The target was an AraC family transcriptional regulator from Bacteroides, possibly a single domain of it. The binding site combined several strands with neighbouring loops and the C-terminal tail.

Target sequence: MKRYASHFLFLPGHGCLKQYVVEMDEGQGASRVFPLTEEVENTEWLPGVIVLLPFEEAHLGQETVGLSFDKCHNILTAVPPGIEEELPYLVPWLFSPFDFTTMQPGAGTQRKLLQ

Starting nanobody (VHH): EVQLVESGGGLVQPGRSLTLSCAASGFTIDDNLVGWYRQAPGKQRELVAAIIQTYIYYADSVKGRFTISRDNAKNSIYLQMNSLRPEDTALYYCAIRDVTGIYVPGRRSESYWGQGTQVTVSS

Here is the predicted structure of the unmutated complex.
């Protein structure tokens, strides 16, 4: 079990959750997402934005051109309904460095699959 | 130049097993999304199984029957297909998609495809 946290957790199509933890099952997708508090242990802090993307995003013929951060400026106050059912199919990508003024990736932003 | 070569296809009876292999050259598969796709006659190509680092995906139709694996030393990926059904009949392709590095909005990831290997499951 691994836990990661970042400035924002981006749920494409929904918005960003400020300082949330994503918990991963070993070799599988996400299991839980929840706010980072001082009581949360075993969490690696990674500056940037963590994006939860479907593994199937690369599915042939349905891949959209690039990830869209259009909704990243929409700061959510809670996890959207129904996301928990999708978590096992989502994997965490770290995007850094990130431009927090525009809430968009900047020149030189790299993407890295966590774990 | 990148090349992907599939092998291991053939004609088998239902319930039998096959192992597909895909050898990559000109490209290191370690950090990239690699996978097996299949296309049956008259149907669109579909993702069967994929692996990146420790994450593994299977289509619902093959879960519990197919196993994807990777051998980084041989720069190869494999698909173990057990309990084969006639519905598994298809041309099977291996593919690599470069999903690492600098992100450029609107830019598609590079994709590399093999020529495919035919699997036919028939009595």
């Amino acid at each position: 079990m691994k836990r990661y946290a970042s400035h924002f957790l981006f749920l494409p199509g929904h918005g960003c959750l400020k300082q949330y933890v994503v918990e991963m099952d070993e070799g599988q997708g996400a299991s839980r997402v929840f706010p980072l508090t001082e009581e949360v242990e075993n969490t690696e802090w990674l500056p940037g934005v963590i994006v939860l993307l479907p593994f199937e995003e690369a599915h042939l013929g349905q891949e959209t051109v690039g990830l869209s951060f259009d909704k990243c400026h929409n700061i959510l106050t809670a996890v959207p309904p129904g996301i928990e059912e999708e978590l096992p199919y989502l994997v965490p990508w770290l995007f850094s460095p990130f431009d927090f003024t525009t809430m968009q990736p900047g020149a030189g932003t790299q993407r890295k699959l966590l774990q | 130049e990148v090349q992907l070569v599939e092998s291991g296809g053939g004609l088998v009876q239902p319930g039998r097993s096959l192992t597909l292999s895909c050898a990559a050259s000109g490209f290191t598969i370690d950090d990239n999304l690699v996978g097996w796709y299949r296309q049956a006659p008259g149907k669109q190509r579909e993702l069967v199984a994929a692996i990146i680092q420790t994450y593994i995906y299977y289509a619902d139709s093959v879960k519990g029957r197919f196993t994807i694996s990777r051998d980084n030393a041989k720069n190869s990926i494999y698909l173990q297909m057990n309990s084969l059904r006639p519905e598994d009949t298809a041309l099977y392709y291996c593919a690599i998609r470069d999903v690492t590095g600098i992100y450029v909005p609107g830019r598609r990831s590079e994709s590399y495809w093999g020529q495919g290997t035919q699997v036919t499951v028939s009595s």

All structures and outcomes here were computed, and none was tested experimentally. Numbering runs sequentially along each chain, without an antibody scheme.

Initially, the binder's CDR2 lay against target Phe55 and Leu113, while CDR3 paired its backbone with target Thr109 and Arg111. Each variant was built on the best design so far, the baseline.

## Arg97Leu

Binder Arg97, in CDR3, only grazed target Ala58 and Leu60. The binding prediction for leucine was essentially no change, and the baseline stood. Leu97 rested against target His59, a gain perhaps offset by packing lost elsewhere.

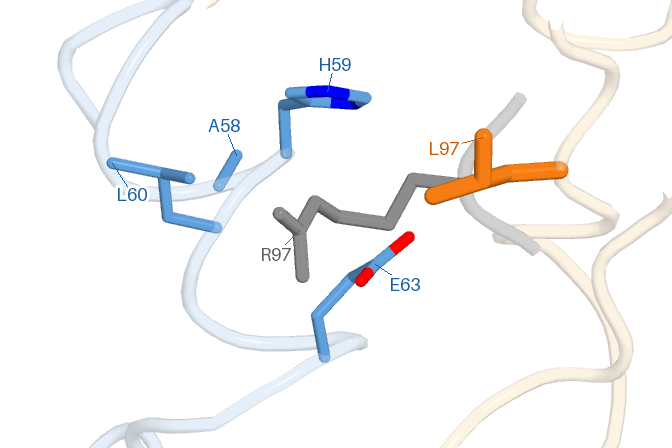
Arg97Leu near target Ala58, His59 and Leu60, with the old side chain gray, the new orange and the target blue. In every panel, a dashed line is a polar contact in that particular model; only those that persist from model to model count as bonds in the text.

## Ala50Ser

In CDR2, Ala50 lightly touched target Phe55. With serine, the predicted interaction was about the same, so alanine stayed. Ser50 hydrogen-bonded to target His59, possibly just repaying the cost of desolvating its hydroxyl.

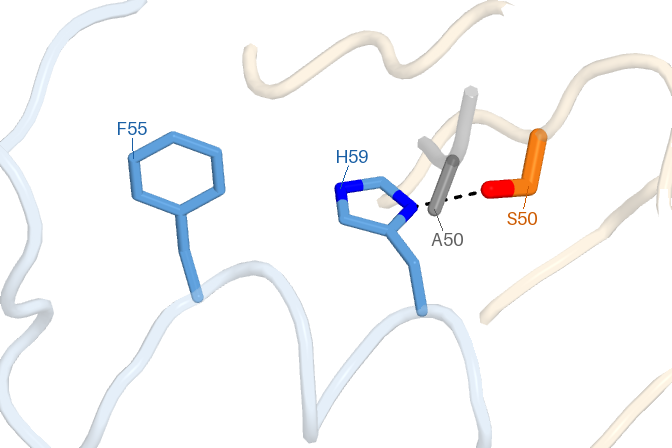
Ala50Ser beside target Phe55 and His59.

## Arg107Lys

Arg107 of CDR3 brushed target Val65. Lysine yielded a binder modelled as roughly equivalent to the baseline and was not kept. It found no lasting contact, suggesting a peripheral position.

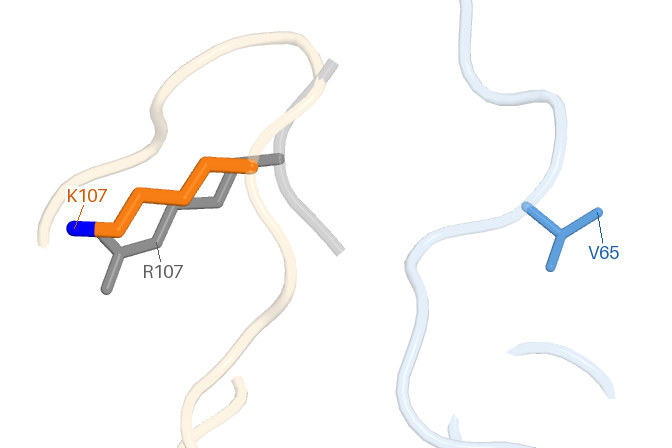
Arg107Lys near target Val65.

## Thr100Gln

Thr100, also in CDR3, scarcely reached target Arg111. For glutamine, computed binding showed a large gain, and this variant became the baseline.

Gln100 packed against target Lys112 and hydrogen-bonded to the Leu113 backbone, probably because its longer side chain carried an amide within reach of that strand. The pose also shifted, bringing binder Leu33 onto target Leu60 and giving binder Ile56 a backbone hydrogen bond to target Gln28.

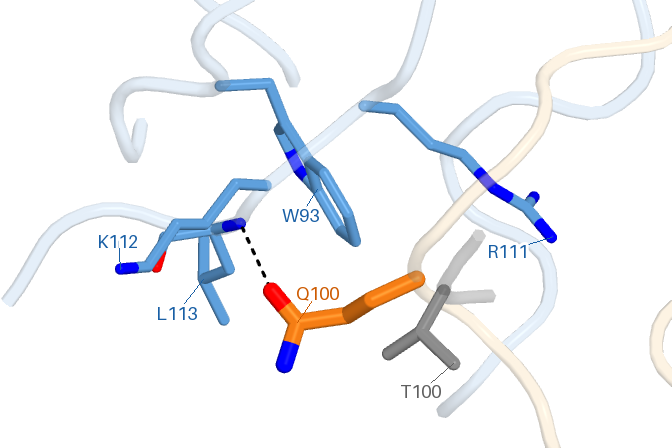
Thr100Gln among target Trp93, Arg111, Lys112 and Leu113.

## Asp31Phe and Ser109Met

Asp31 in CDR1 had no steady partner, whereas Ser109 in CDR3 hydrogen-bonded to target Gly61 and Gln62. The modelled interface after both substitutions was less stable. Phe31 remained unengaged, and Met109 exchanged those bonds for packing against target Gly61 and Arg111, possibly a poor trade.

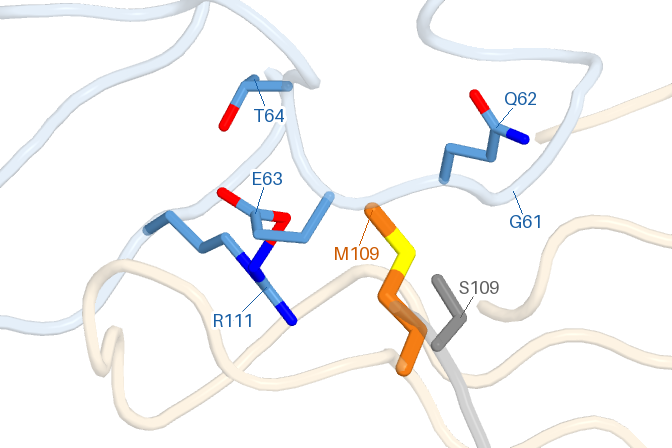
Ser109Met near target Gly61, Gln62 and Arg111.

## Asp98Thr and Gly101Ala

Both CDR3 residues hydrogen-bonded through their backbones to target Arg111. The prediction for the pair was a large loss of binding. Ala101 kept its bond, but Thr98 disengaged and the pose moved. Either substitution could have reshaped the loop, since glycine and aspartate both often support turns.

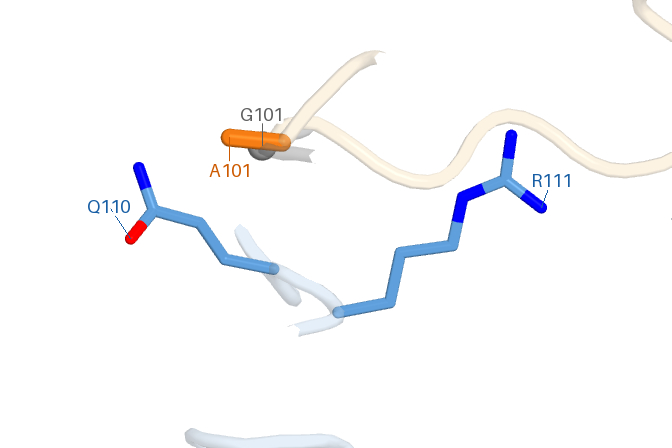
Gly101Ala beside target Gln110 and Arg111.

## Gln53Leu and Gln100Lys

Gln53 of CDR2 and Gln100 of CDR3 both hydrogen-bonded to the target's Leu113 backbone. In this variant, the modelled interaction was strongly disfavoured. Leu53 lay against target Leu113 and Gln115, while Lys100 only skimmed target Arg111. Both bonds were gone, and lysine may have been repelled by this basic stretch.

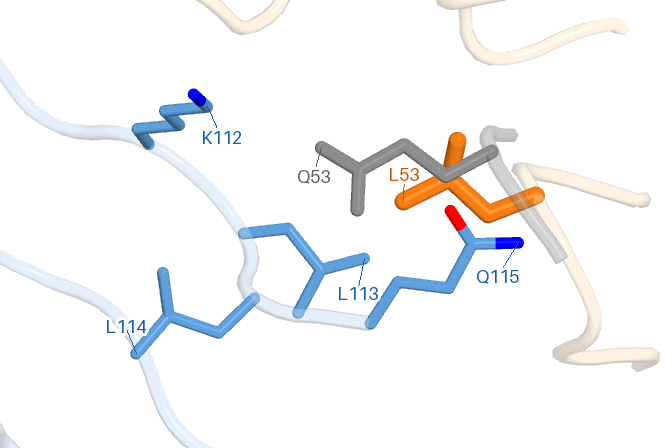
Gln53Leu alongside target Lys112 through Gln115.

## Arg107Asn and Ser109Asn

Binder Arg107 grazed target Val65, and binder Ser109 held target Gly61 and Gln62. The asparagines yielded a binder predicted to be looser. Asn107 stayed marginal, while Asn109 bonded to target Gly61 and Arg111 but released Gln62, which may have mattered more.

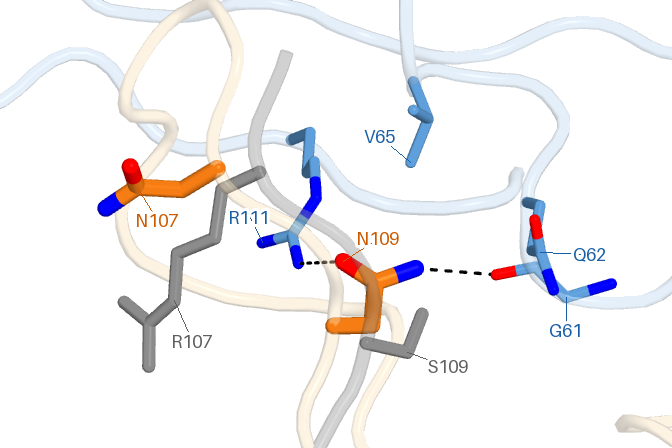
Arg107Asn and Ser109Asn with target Gly61, Gln62, Val65 and Arg111.

## Val99Glu and Gln100Glu

In CDR3, Val99 sat against target Gly61 and Trp93, and Gln100 against target Lys112 and Leu113. Computed binding for the glutamates fell far below the baseline. They preserved most of those contacts, but binder Ser109 lost its bonds to target Gly61 and Gln62. Partly burying the charges may have cost more than nearby basic residues returned.

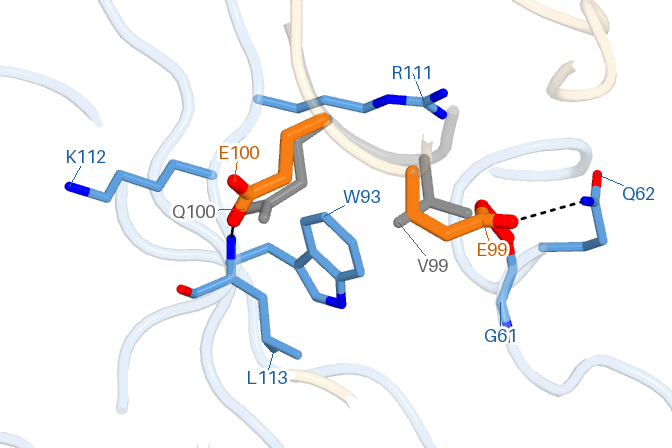
Val99Glu and Gln100Glu near target Gly61, Trp93 and Arg111 through Leu113.

## Ile102Leu

Ile102 of CDR3 packed against target Gly108 and Gln110. With leucine, the interface was predicted to be much less stable. Leu102 merely brushed target Arg111, and binder Tyr103 left target Phe69. A β-branched side chain may have helped keep this segment extended.

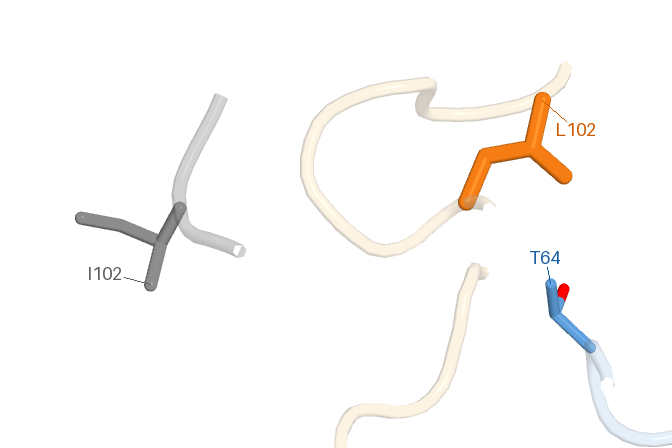
Ile102Leu with target Thr64, the old binder superimposed on the new pose.

## Ile52Leu

Ile52 of CDR2 touched target Phe55 and Leu113. The computed verdict on leucine was a large loss. Leu52 kept both partners, although binder Ser109 let go of target Gly61 and Gln62. The local contacts did not explain so steep a drop.

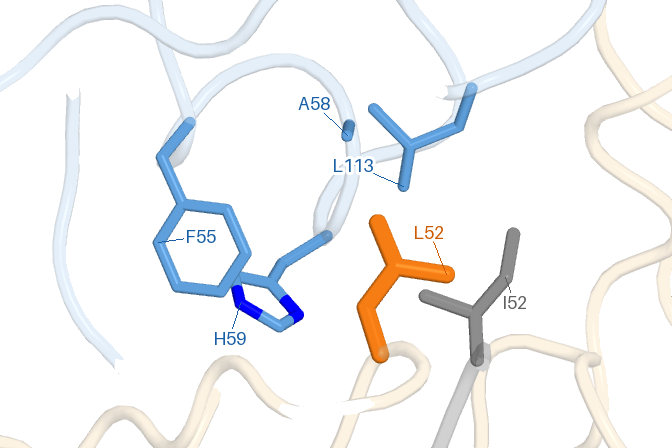
Ile52Leu among target Phe55, Ala58, His59 and Leu113.

## Thr54Leu and Gly101Asp

Thr54 in CDR2 rested on target Gln115, and binder Gly101 paired with the target's Arg111 backbone. Under these substitutions, predicted binding was heavily disfavoured. The nanobody could not be placed reliably, leaving no contacts to interpret.

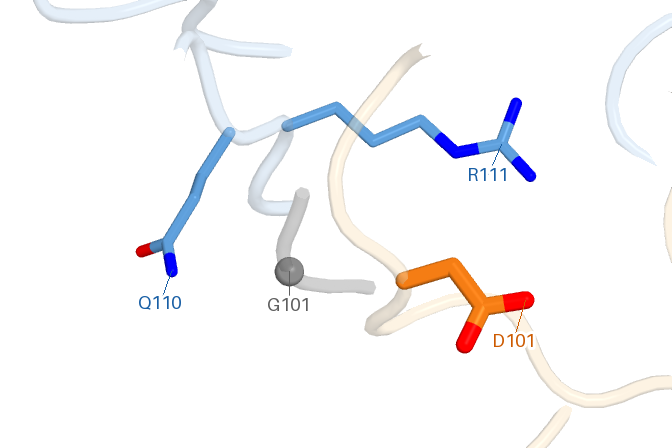
Gly101Asp with target Gln110 and Arg111.

## Val99Leu

Binder Val99 fitted against target Gly61 and Trp93. Leucine gave a much looser binder in the prediction. It retained target Trp93 and the backbone bond to Arg111 but lost Gly61, and the pose shifted at the expense of CDR2 contacts. The space probably suited a shorter side chain.

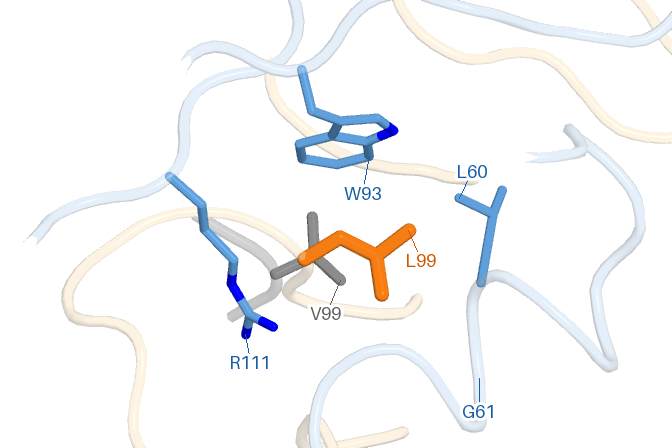
Val99Leu among target Leu60, Gly61, Trp93 and Arg111.

## Ser109Trp

Binder Ser109 bonded through its hydroxyl to target Gly61 and through its backbone to target Gln62. For tryptophan, modelled binding showed a loss relative to the baseline. Trp109 leaned on target Arg111 and made neither bond, suggesting that bulk could not replace serine's polar fit.

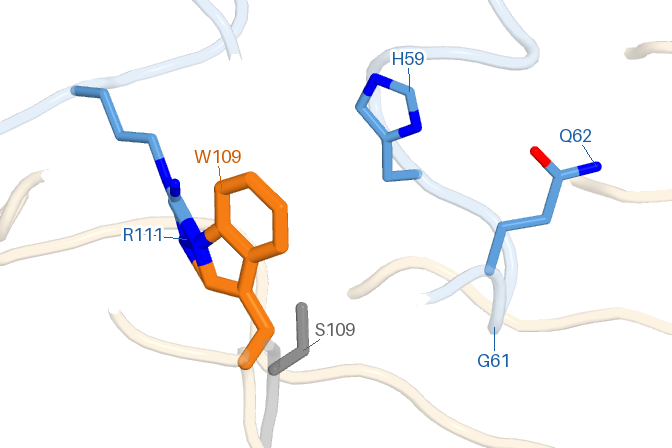
Ser109Trp near target Gly61, Gln62 and Arg111.

## Ile102Val

Binder Ile102 lay on target Gly108 and Gln110. With valine, the computed interface was about as stable as before, and isoleucine stayed. Val102 gave up that packing but made a backbone hydrogen bond to target Gln110. Set beside leucine, this suggested that β-branching mattered more than size.

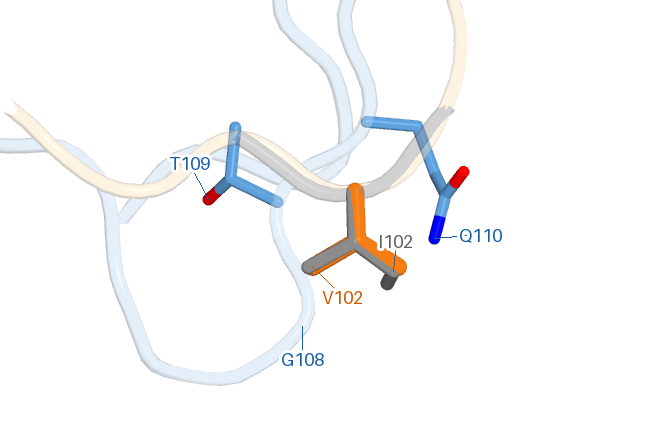
Ile102Val alongside target Gly108, Thr109 and Gln110.

## Gly101Arg and Ser109Thr

Binder Gly101 bonded to target Arg111, and binder Ser109 to target Gly61 and Gln62. The binding prediction was a large loss. Arg101 added a hydrogen bond to target Gln110, but Thr109 lost serine's bonds and the pose changed. Crowding at either position could have been responsible.

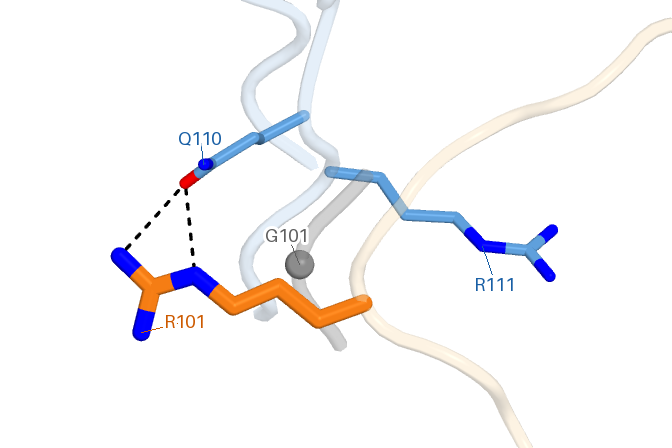
Gly101Arg beside target Gln110 and Arg111.

## Leu33Trp and Tyr55Phe

Leu33 of CDR1 touched target Leu60. Tyr55 of CDR2 nestled among target Phe55, Val91 and Leu113 and hydrogen-bonded to the Leu114 backbone. The modelled interaction was disfavoured in this variant. Trp33 added a bond to the target's His59 backbone, while the new phenylalanine lacked the hydroxyl that had reached target Leu114. That loss may have contributed, though neither substitution was tried alone.

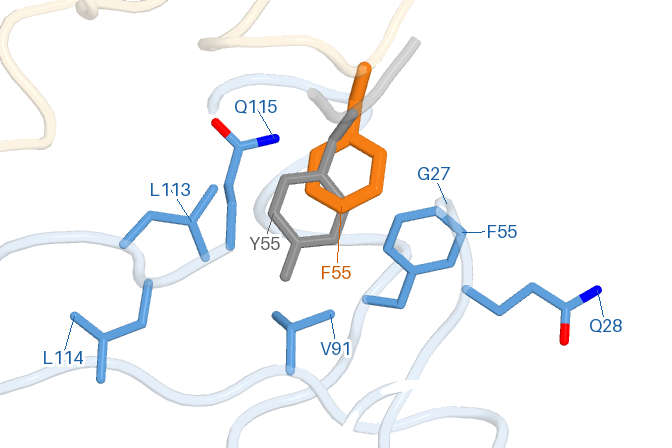
Tyr55Phe among target Gln28, Phe55, Val91, Leu113 and Leu114.

## Gln53Leu and Asp98Glu

Binder Gln53 bonded to the target's Leu113 backbone and touched its Gln115, while binder Asp98 made a backbone bond to target Arg111. Together, the substitutions yielded a binder predicted to be tighter, which became the baseline.

Leu53 packed against target Leu113 and Gln115, and Glu98 hardly met target Arg111. Hydrophobic packing may have helped, but the credit could not be divided. Leucine's tolerance here pointed to Gln100Lys as the likelier problem in the earlier pairing.

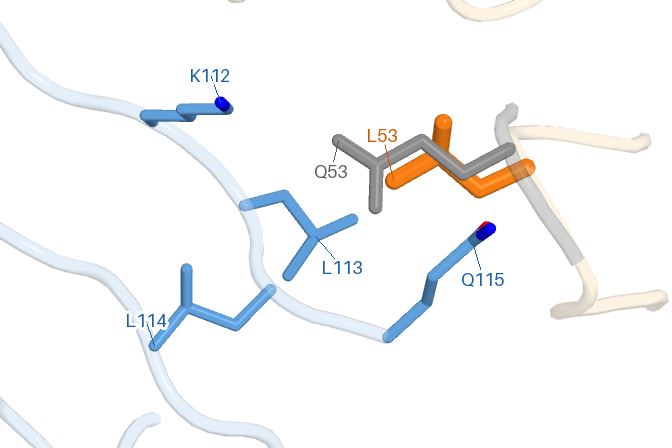
Gln53Leu beside target Lys112 through Gln115.

## Ile56Thr and Ser109Pro

The backbone of Ile56, in CDR2, bonded to target Gln28, and binder Ser109 now bonded to target Gly61, Gln62 and Arg111. After these substitutions, the predicted interface was less stable. Thr56 kept its bond, but Pro109 only rested against target Gly61, probably because proline has neither a hydroxyl nor a backbone NH.

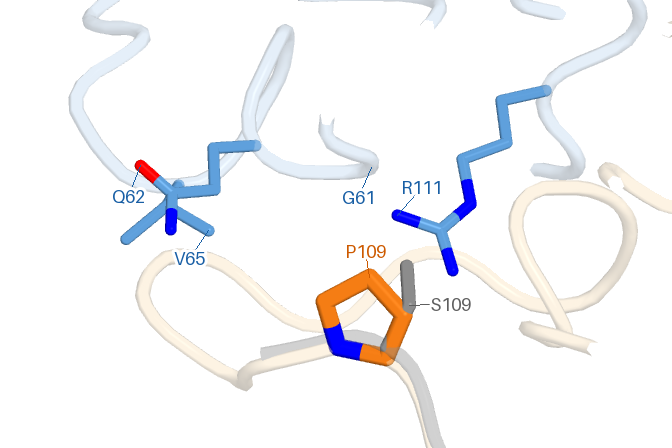
Ser109Pro near target Gly61, Gln62, Val65 and Arg111.

## What the predictions favoured

The best design carried Gln53Leu, Asp98Glu and Thr100Gln. It was predicted to bind far better than the start, with a confidently modelled interface.

Final sequence: EVQLVESGGGLVQPGRSLTLSCAASGFTIDDNLVGWYRQAPGKQRELVAAIILTYIYYADSVKGRFTISRDNAKNSIYLQMNSLRPEDTALYYCAIREVQGIYVPGRRSESYWGQGTQVTVSS

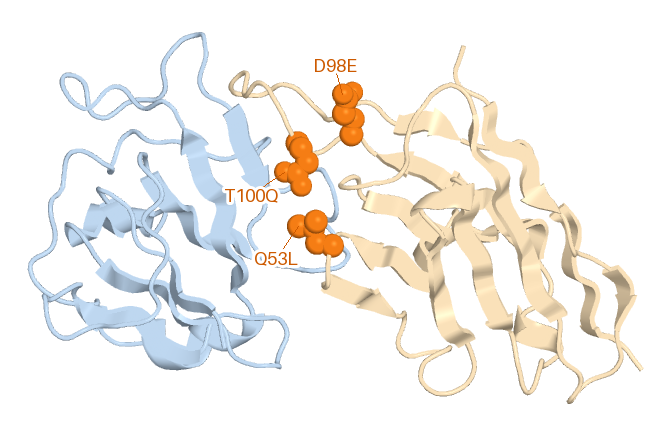
The final complex, with the target pale blue, the binder pale orange and the substituted side chains as orange spheres.

The predictions favoured a CDR3 running closely along the target's C-terminal strand. The clearest gain came from a neutral amide at binder position 100, long enough to reach the target's Leu113 backbone. Around it, the preferred binder residues were compact valine at 99, β-branched isoleucine or valine at 102, and small, hydrogen-bonding serine at 109. Glycine at 101 also seemed preferred, although it was never changed alone. Binder Tyr103 packed against target Phe69, Phe95 and Pro105 but was not varied.

In CDR2, the favoured arrangement set Ile52, Leu53 and Tyr55 on the hydrophobic patch around target Leu113, with the evidence for the latter two coming from paired substitutions. The predictions argued against extra bulk at binder positions 99, 101 and 109, probably against charge at 99 or 100, and strongly against leucine at 52, 99 or 102, however conservative that swap looked.